The target is the Dam-replacing protein HTH domain-containing protein from an Actinomycetes bacterium.

Target sequence: MPVTSPREAVLAVLGDAGEPIHWTVIQDRALRAGYLDPFEEPDVRGTVLRALRALVAEGLVVKTETGVYALA

Starting minibinder: NNLSEEAKREIREKMFRINRAYKEVVEVLDNPASLNRKTLKKALKQVKDALEDVEELQDLFKRLKMSKEHQDWAESMRDDLEDLKRRVKKKLQ

This is the structural model for those sequences.
């Protein structure tokens, strides 16, 4: 499945993880997988955190503890 | 886009290394089991190497007139890495 947005990148990483993981791990895995390109958008942290906040608001992701997220 | 693919690859690689070094040093500092001299010395080397990469990127971004966003990221990352360096050195005392 092609990953074309930060939203899709976060969902792909969380789906593959199958367990709650910290946002820094989400960022690292998204970078390693090539889902995010720091050359085109250097603020990877802000990009990941904004996507997570939106996904939590939509009920697709849950924050299980400070900084830790999982699929709903 | 006037940048060669080679220049873009170099920038991406340095940014990847910097972000990875940041994450790995944070993991060391946040994990009591990893607070031994060997691991802390490795973390210190990682953060120092990442700081060199940031300085090289700052010079490159200036020469290539990269966006304010790139330059701001590099400054912010330099500050964060300097803080991590101080924290690692404190644990090595």
């Amino acid at each position: 499945m092609p990953v074309t947005s930060p939203r899709e990148a976060v969902l792909a990483v969380l789906g593959d993880a199958g367990e709650p993981i910290h946002w820094t791990v989400i960022q690292d895995r998204a970078l390693r997988a090539g889902y995010l390109d720091p050359f085109e958008e250097p603020d990877v942290r802000g990009t990941v955190l904004r996507a997570l906040r939106a996904l939590v608001a939509e009920g697709l992701v849950v924050k299980t503890e400070t900084g830790v997220y999982a699929l709903a | 886009n006037n940048l060669s693919e080679e220049a873009k690859r170099e920038i991406r690689e340095k940014m990847f290394r910097i972000n990875r070094a940041y994450k790995e040093v944070v993991e060391v500092l946040d994990n009591p089991a990893s607070l031994n001299r060997k691991t802390l010395k490795k973390a210190l080397k990682q953060v120092k190497d990442a700081l060199e990469d940031v300085e090289e990127l700052q010079d490159l971004f200036k020469r290539l007139k990269m966006s304010k966003e790139h330059q701001d990221w590099a400054e912010s990352m330099r500050d964060d890495l300097e803080d991590l360096k101080r924290r690692v050195k404190k644990k090595l005392q």

Every structure and effect described here comes from computational prediction, with nothing measured at the bench.

Round 1 makes two swaps in the binder's third helix, H70Y and R87Q, and the design ranks far lower than the start. Before the change, H70 rests on the target's P42 and hydrogen bonds to the backbone of its F39, while R87 makes no lasting contact. The variant cannot be placed reliably on the target. Perhaps tyrosine is too long to keep that backbone bond.

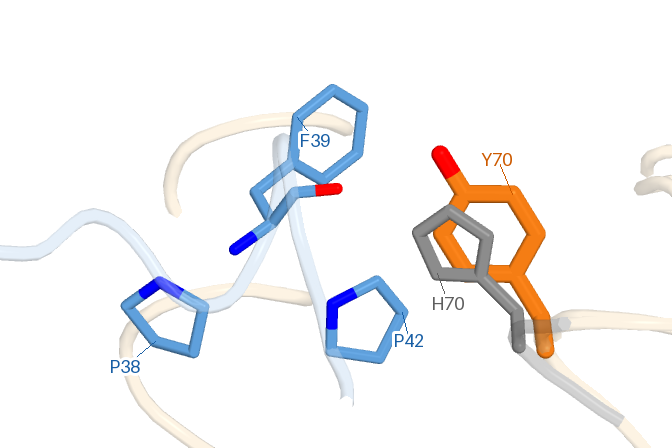
H70Y, with the variant overlaid on the earlier pose, shows the old side chain in gray, the new in orange, and target P38, F39 and P42 in blue. Each close-up shows one of several predicted models, with close polar atoms joined by dashes; only those that persist from model to model count as bonds in the text.

Round 2 pairs M15F with R20F in the first helix and is predicted to bind far worse. M15 had nestled against the target's P38 and P42, and R20 had lain against the target's R32, positive beside positive. With two rigid rings in place of these flexible chains, no convincing complex emerges, and we cannot separate their effects.

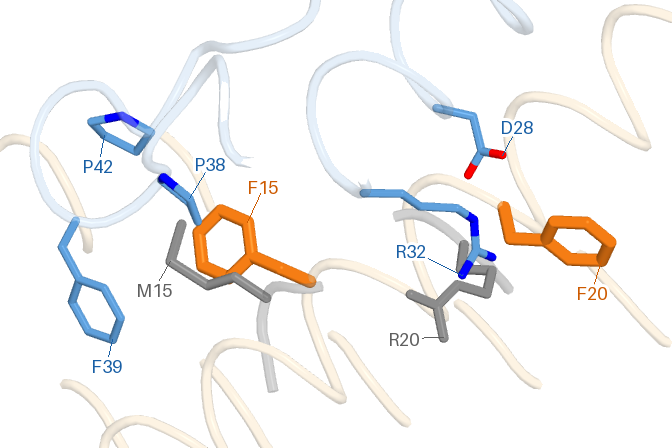
M15F and R20F are shown with target D28, R32, P38, F39 and P42.

With Y22P and W73E, round 3 ranks lower. Like the tryptophan, E73 touches the target's P42, but it puts a negative charge beside the target's D43. Binder position 22 only grazes the target either way, though proline may distort the first helix. Nearby, binder K23 loses its salt bridge to target D28, and small gains at target V25 and Q27 apparently fail to compensate.

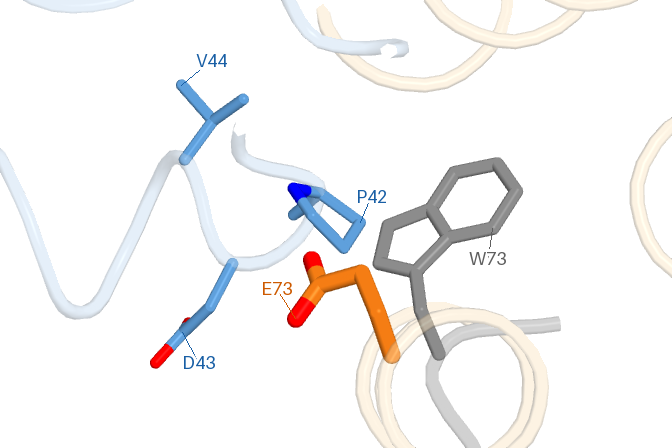
W73E is shown with target P42, D43 and V44.

Round 4 brings R17A and R20H, and the design ranks higher. Position 17 has no stable contact before or after. At position 20, histidine replaces the like-charge encounter with hydrogen bonds to the target's D28 and R32. Its mostly neutral ring can both donate and accept, which plausibly suits this acid and base pair. Binder N19 also gains a hydrogen bond to target Q27, and binder Y22 settles onto target T24. Both swaps go forward in the new running best.

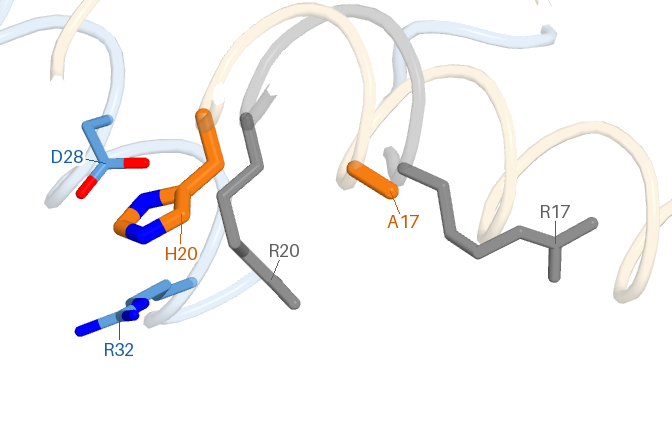
R20H and R17A are shown with target D28 and R32.

Round 5, Y22S with D30H, is predicted to bind worse than the running best. Serine gives up the tyrosine's contact with target T24, while position 30 still just brushes target H22. The hydrogen bonds from binder N19 to target Q27 and binder H20 to target R32 also disappear, so the tyrosine may help steady this stretch of helix.

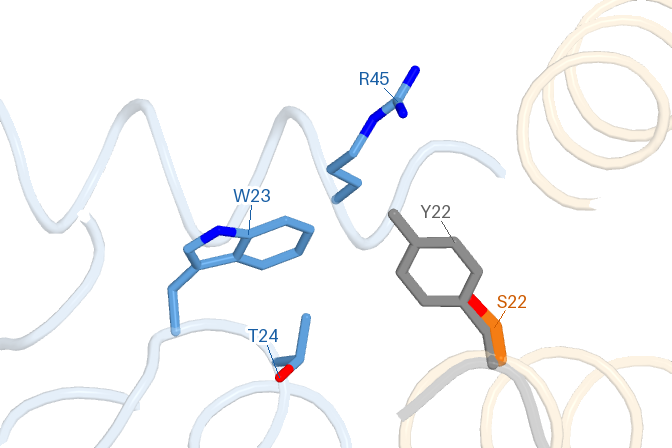
Y22S is shown with target W23, T24 and R45.

K8R and M15D leave round 6 ranked far lower. K8 had leaned on the target's F39, and M15 on its two prolines, P38 and P42. The variant has no dependable pose to inspect, but pressing a charged aspartate against those nonpolar rings is likely to be costly.

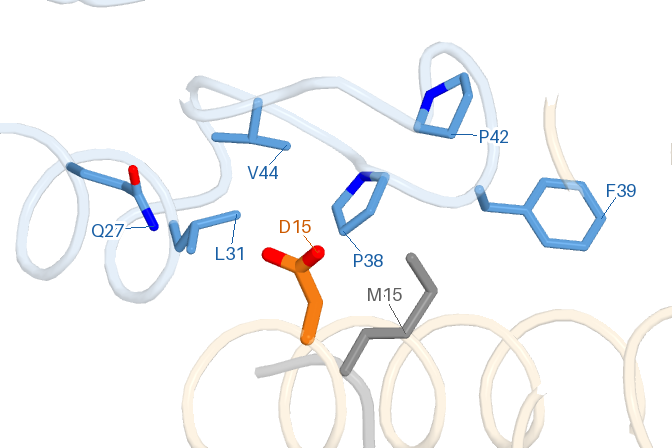
M15D is shown with target Q27, L31, P38, F39, P42 and V44.

In round 7 we have L3V and H70Q, and the design is predicted to bind far worse. Both original residues meet the target's F39, L3 against its ring and H70 at its backbone. The binder's placement now becomes uncertain. Valine has less reach than leucine, and glutamine may not reproduce histidine's bonding geometry.

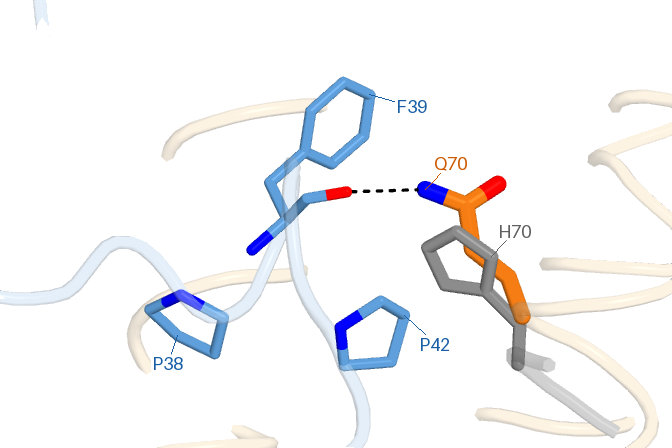
H70Q is shown with target P38, F39 and P42.

Round 8 combines M15F with E69Q and ranks far lower. Both positions had touched the target's P42, and again no reliable complex forms. Phenylalanine at 15 has now given this result with two different partners, which suggests, without isolating it, that the prolines favor a pliable nonpolar chain.

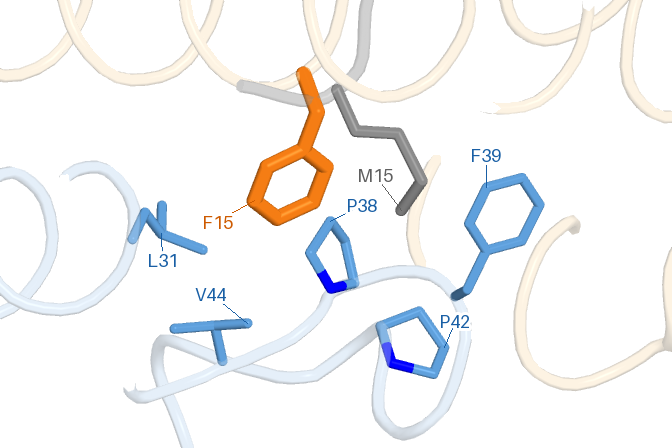
M15F is shown with target L31, P38, F39, P42 and V44.

For round 9 the swaps are K23R and V26I, and the predicted binding is far worse. K23 had lain across the target's T24, V25 and D28, forming a salt bridge with the last. Arginine hydrogen bonds to T24 but loses the bridge and V25, while I26 drops the valine's faint contacts. Binder N19's bond to target Q27 and binder Y22's contact with target T24 go too. Keeping the charge does not guarantee keeping the geometry.

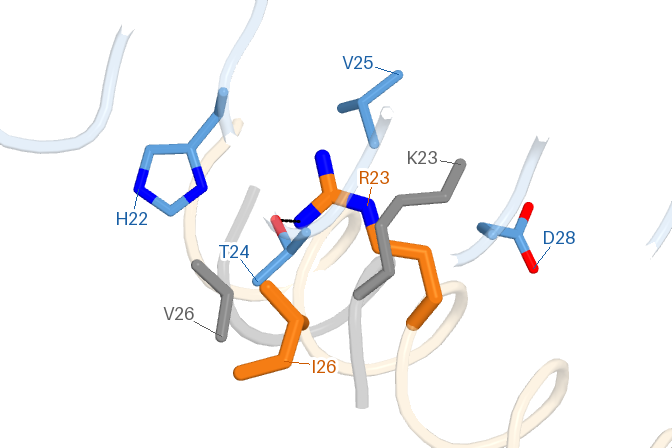
K23R and V26I are shown with target H22, T24, V25 and D28.

Round 10, with H20N and D80W, ranks far lower. Asparagine keeps the hydrogen bond to target R32 but lets go of target D28. Tryptophan barely reaches the target's R45, where aspartate had formed a salt bridge, and binder R12 slips off target F39. The loss of two polar anchors could account for the drop.

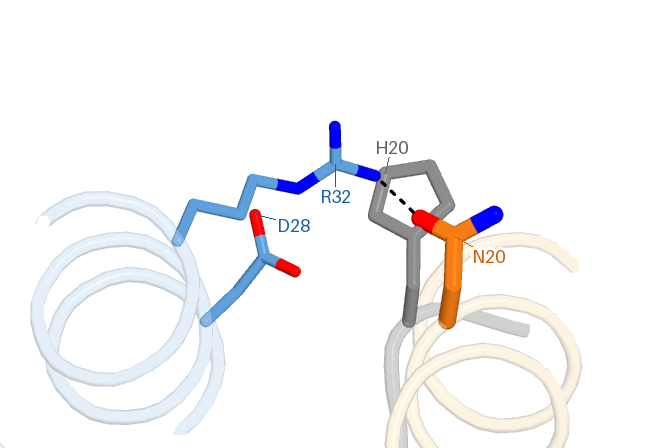
H20N is shown with target D28 and R32.

Round 11 introduces R12N and F16Y, and this design is predicted to bind far worse. N12 hydrogen bonds to the target's D37 and F39 backbone and touches its P38, but it cannot make arginine's salt bridge to D37. Y16 stays on target L31 while losing P38. The new hydrogen bonds seem a poor trade for the charge pair and the ring contact.

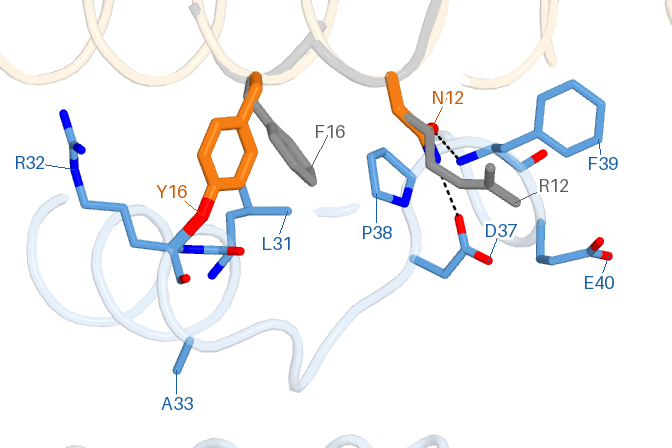
R12N and F16Y are shown with target L31, R32, A33, D37, P38, F39 and E40.

F16Y returns alongside H20R in round 12, which ranks lower. This time tyrosine keeps both of phenylalanine's partners, target L31 and P38. Arginine forms a salt bridge with target D28 but once more crowds the positive target R32. That repulsion fits round 4, although the added hydroxyl may also contribute.

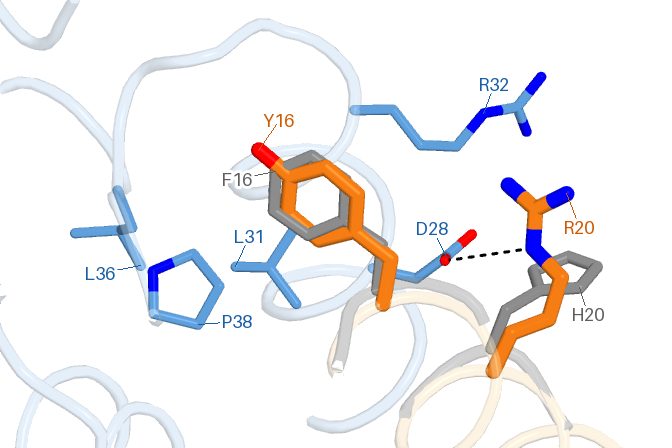
F16Y and H20R are shown with target D28, L31, R32, L36 and P38.

Round 13 carries R12M and M66R and ranks far lower. M12 lies against the target's P38 and F39 with no bridge to its D37, and R66 scarcely meets the F39 ring that methionine had covered. Binder H70 gains contacts on this loop, but binder M15, N19 and H20 each lose one. The charge now seems misplaced, taken from an acid and set beside a nonpolar ring.

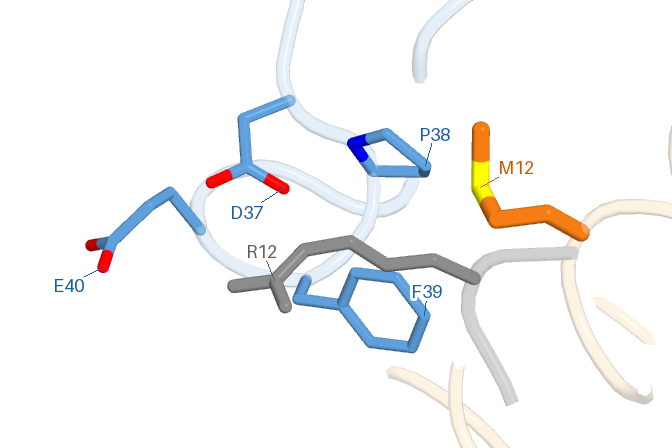
R12M is shown with target D37, P38, F39 and E40.

H20L and D80S, in round 14, give a design predicted to bind far worse. Leucine cannot hydrogen bond to the target's D28 or R32 and only skims them. Serine hydrogen bonds to target R45 but lacks the charge for a salt bridge. Binder N19 and Y22 also release target Q27 and T24. As in round 10, weakened polar pairing is the likely cause.

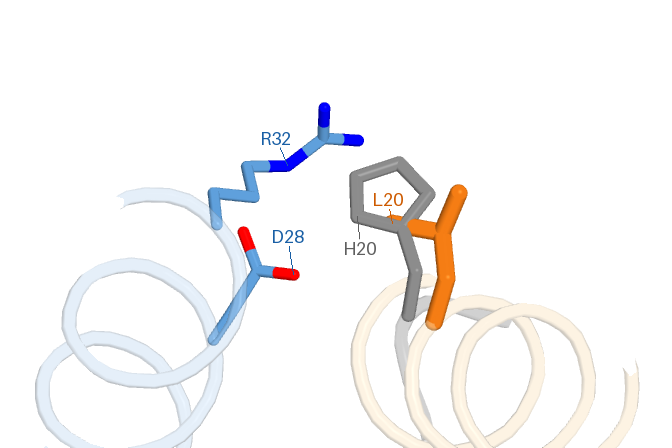
H20L is shown with target D28 and R32.

Round 15 makes D30N and S76H, and the design ranks higher. N30 grazes the target's H22 just as aspartate did, and H76 gives up serine's hydrogen bond to target R45 without finding another partner. The contacts do not explain the gain, and neither swap can be credited alone. Both join the running best.

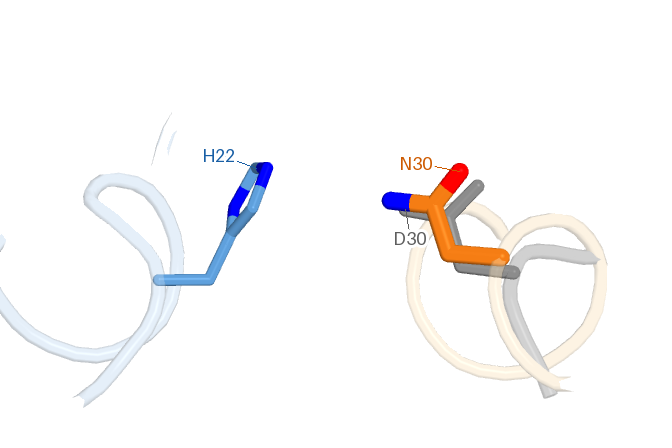
D30N is shown with target H22.

Round 16, Y22N with W73K, ranks far lower than that new running best. Y22 had rested on the target's W23 and T24, and W73 on its P42. With both aromatic rings gone, no trustworthy pose remains. As in round 3, losing these broad packing surfaces may loosen the fit.

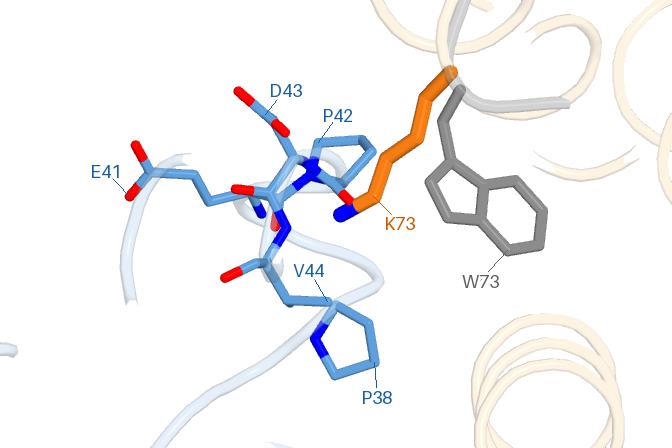
W73K, with the variant overlaid on the earlier pose, is shown with target P38, E41, P42, D43 and V44.

The best design overall comes from round 15 and carries R17A, R20H, D30N and S76H. It ranks far higher than the start, with a confidently modelled interface.

Final sequence: NNLSEEAKREIREKMFAINHAYKEVVEVLNNPASLNRKTLKKALKQVKDALEDVEELQDLFKRLKMSKEHQDWAEHMRDDLEDLKRRVKKKLQ

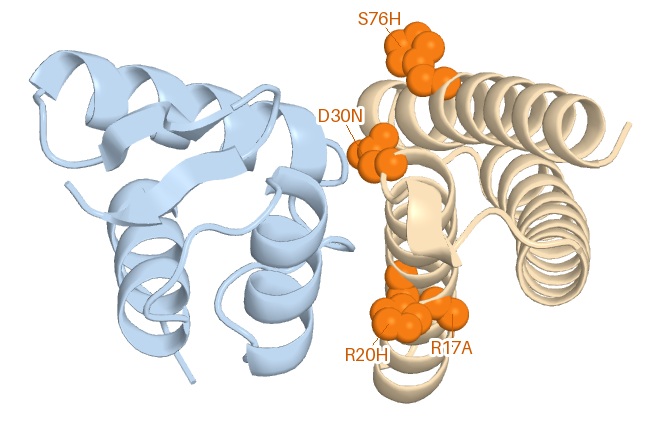
The final complex shows the target in pale blue, the binder in pale orange, and side chains that differ from the start as orange spheres.

So what does this target want? Since the swaps come in pairs, each preference is an inference, but the predictions favor close nonpolar packing around the target's P38, F39 and P42. Binder L3, I11, M66 and the stems of K8 and R12 surround F39. A flexible M15 spans the prolines, W73 and E69 rest on P42, and H70 bonds to the F39 backbone. Binder F16 covers target L31 and P38, and an aromatic Y22 lies on target W23 and T24.

Around that packing, the predictions favor matched polar groups: binder R12 with target D37, binder D80 with target R45, binder N19 with target Q27, and binder K23 beside target D28. At binder position 20 they favor histidine, which keeps its hydrogen bond to target D28 in the final design.

They disfavor a ring or an acid at binder position 15, replacing H70, stripping the aromatics from 22 and 73, and removing the charges at 12 and 80. They also argue against a positive charge beside the target's R32 or a negative one beside its D43.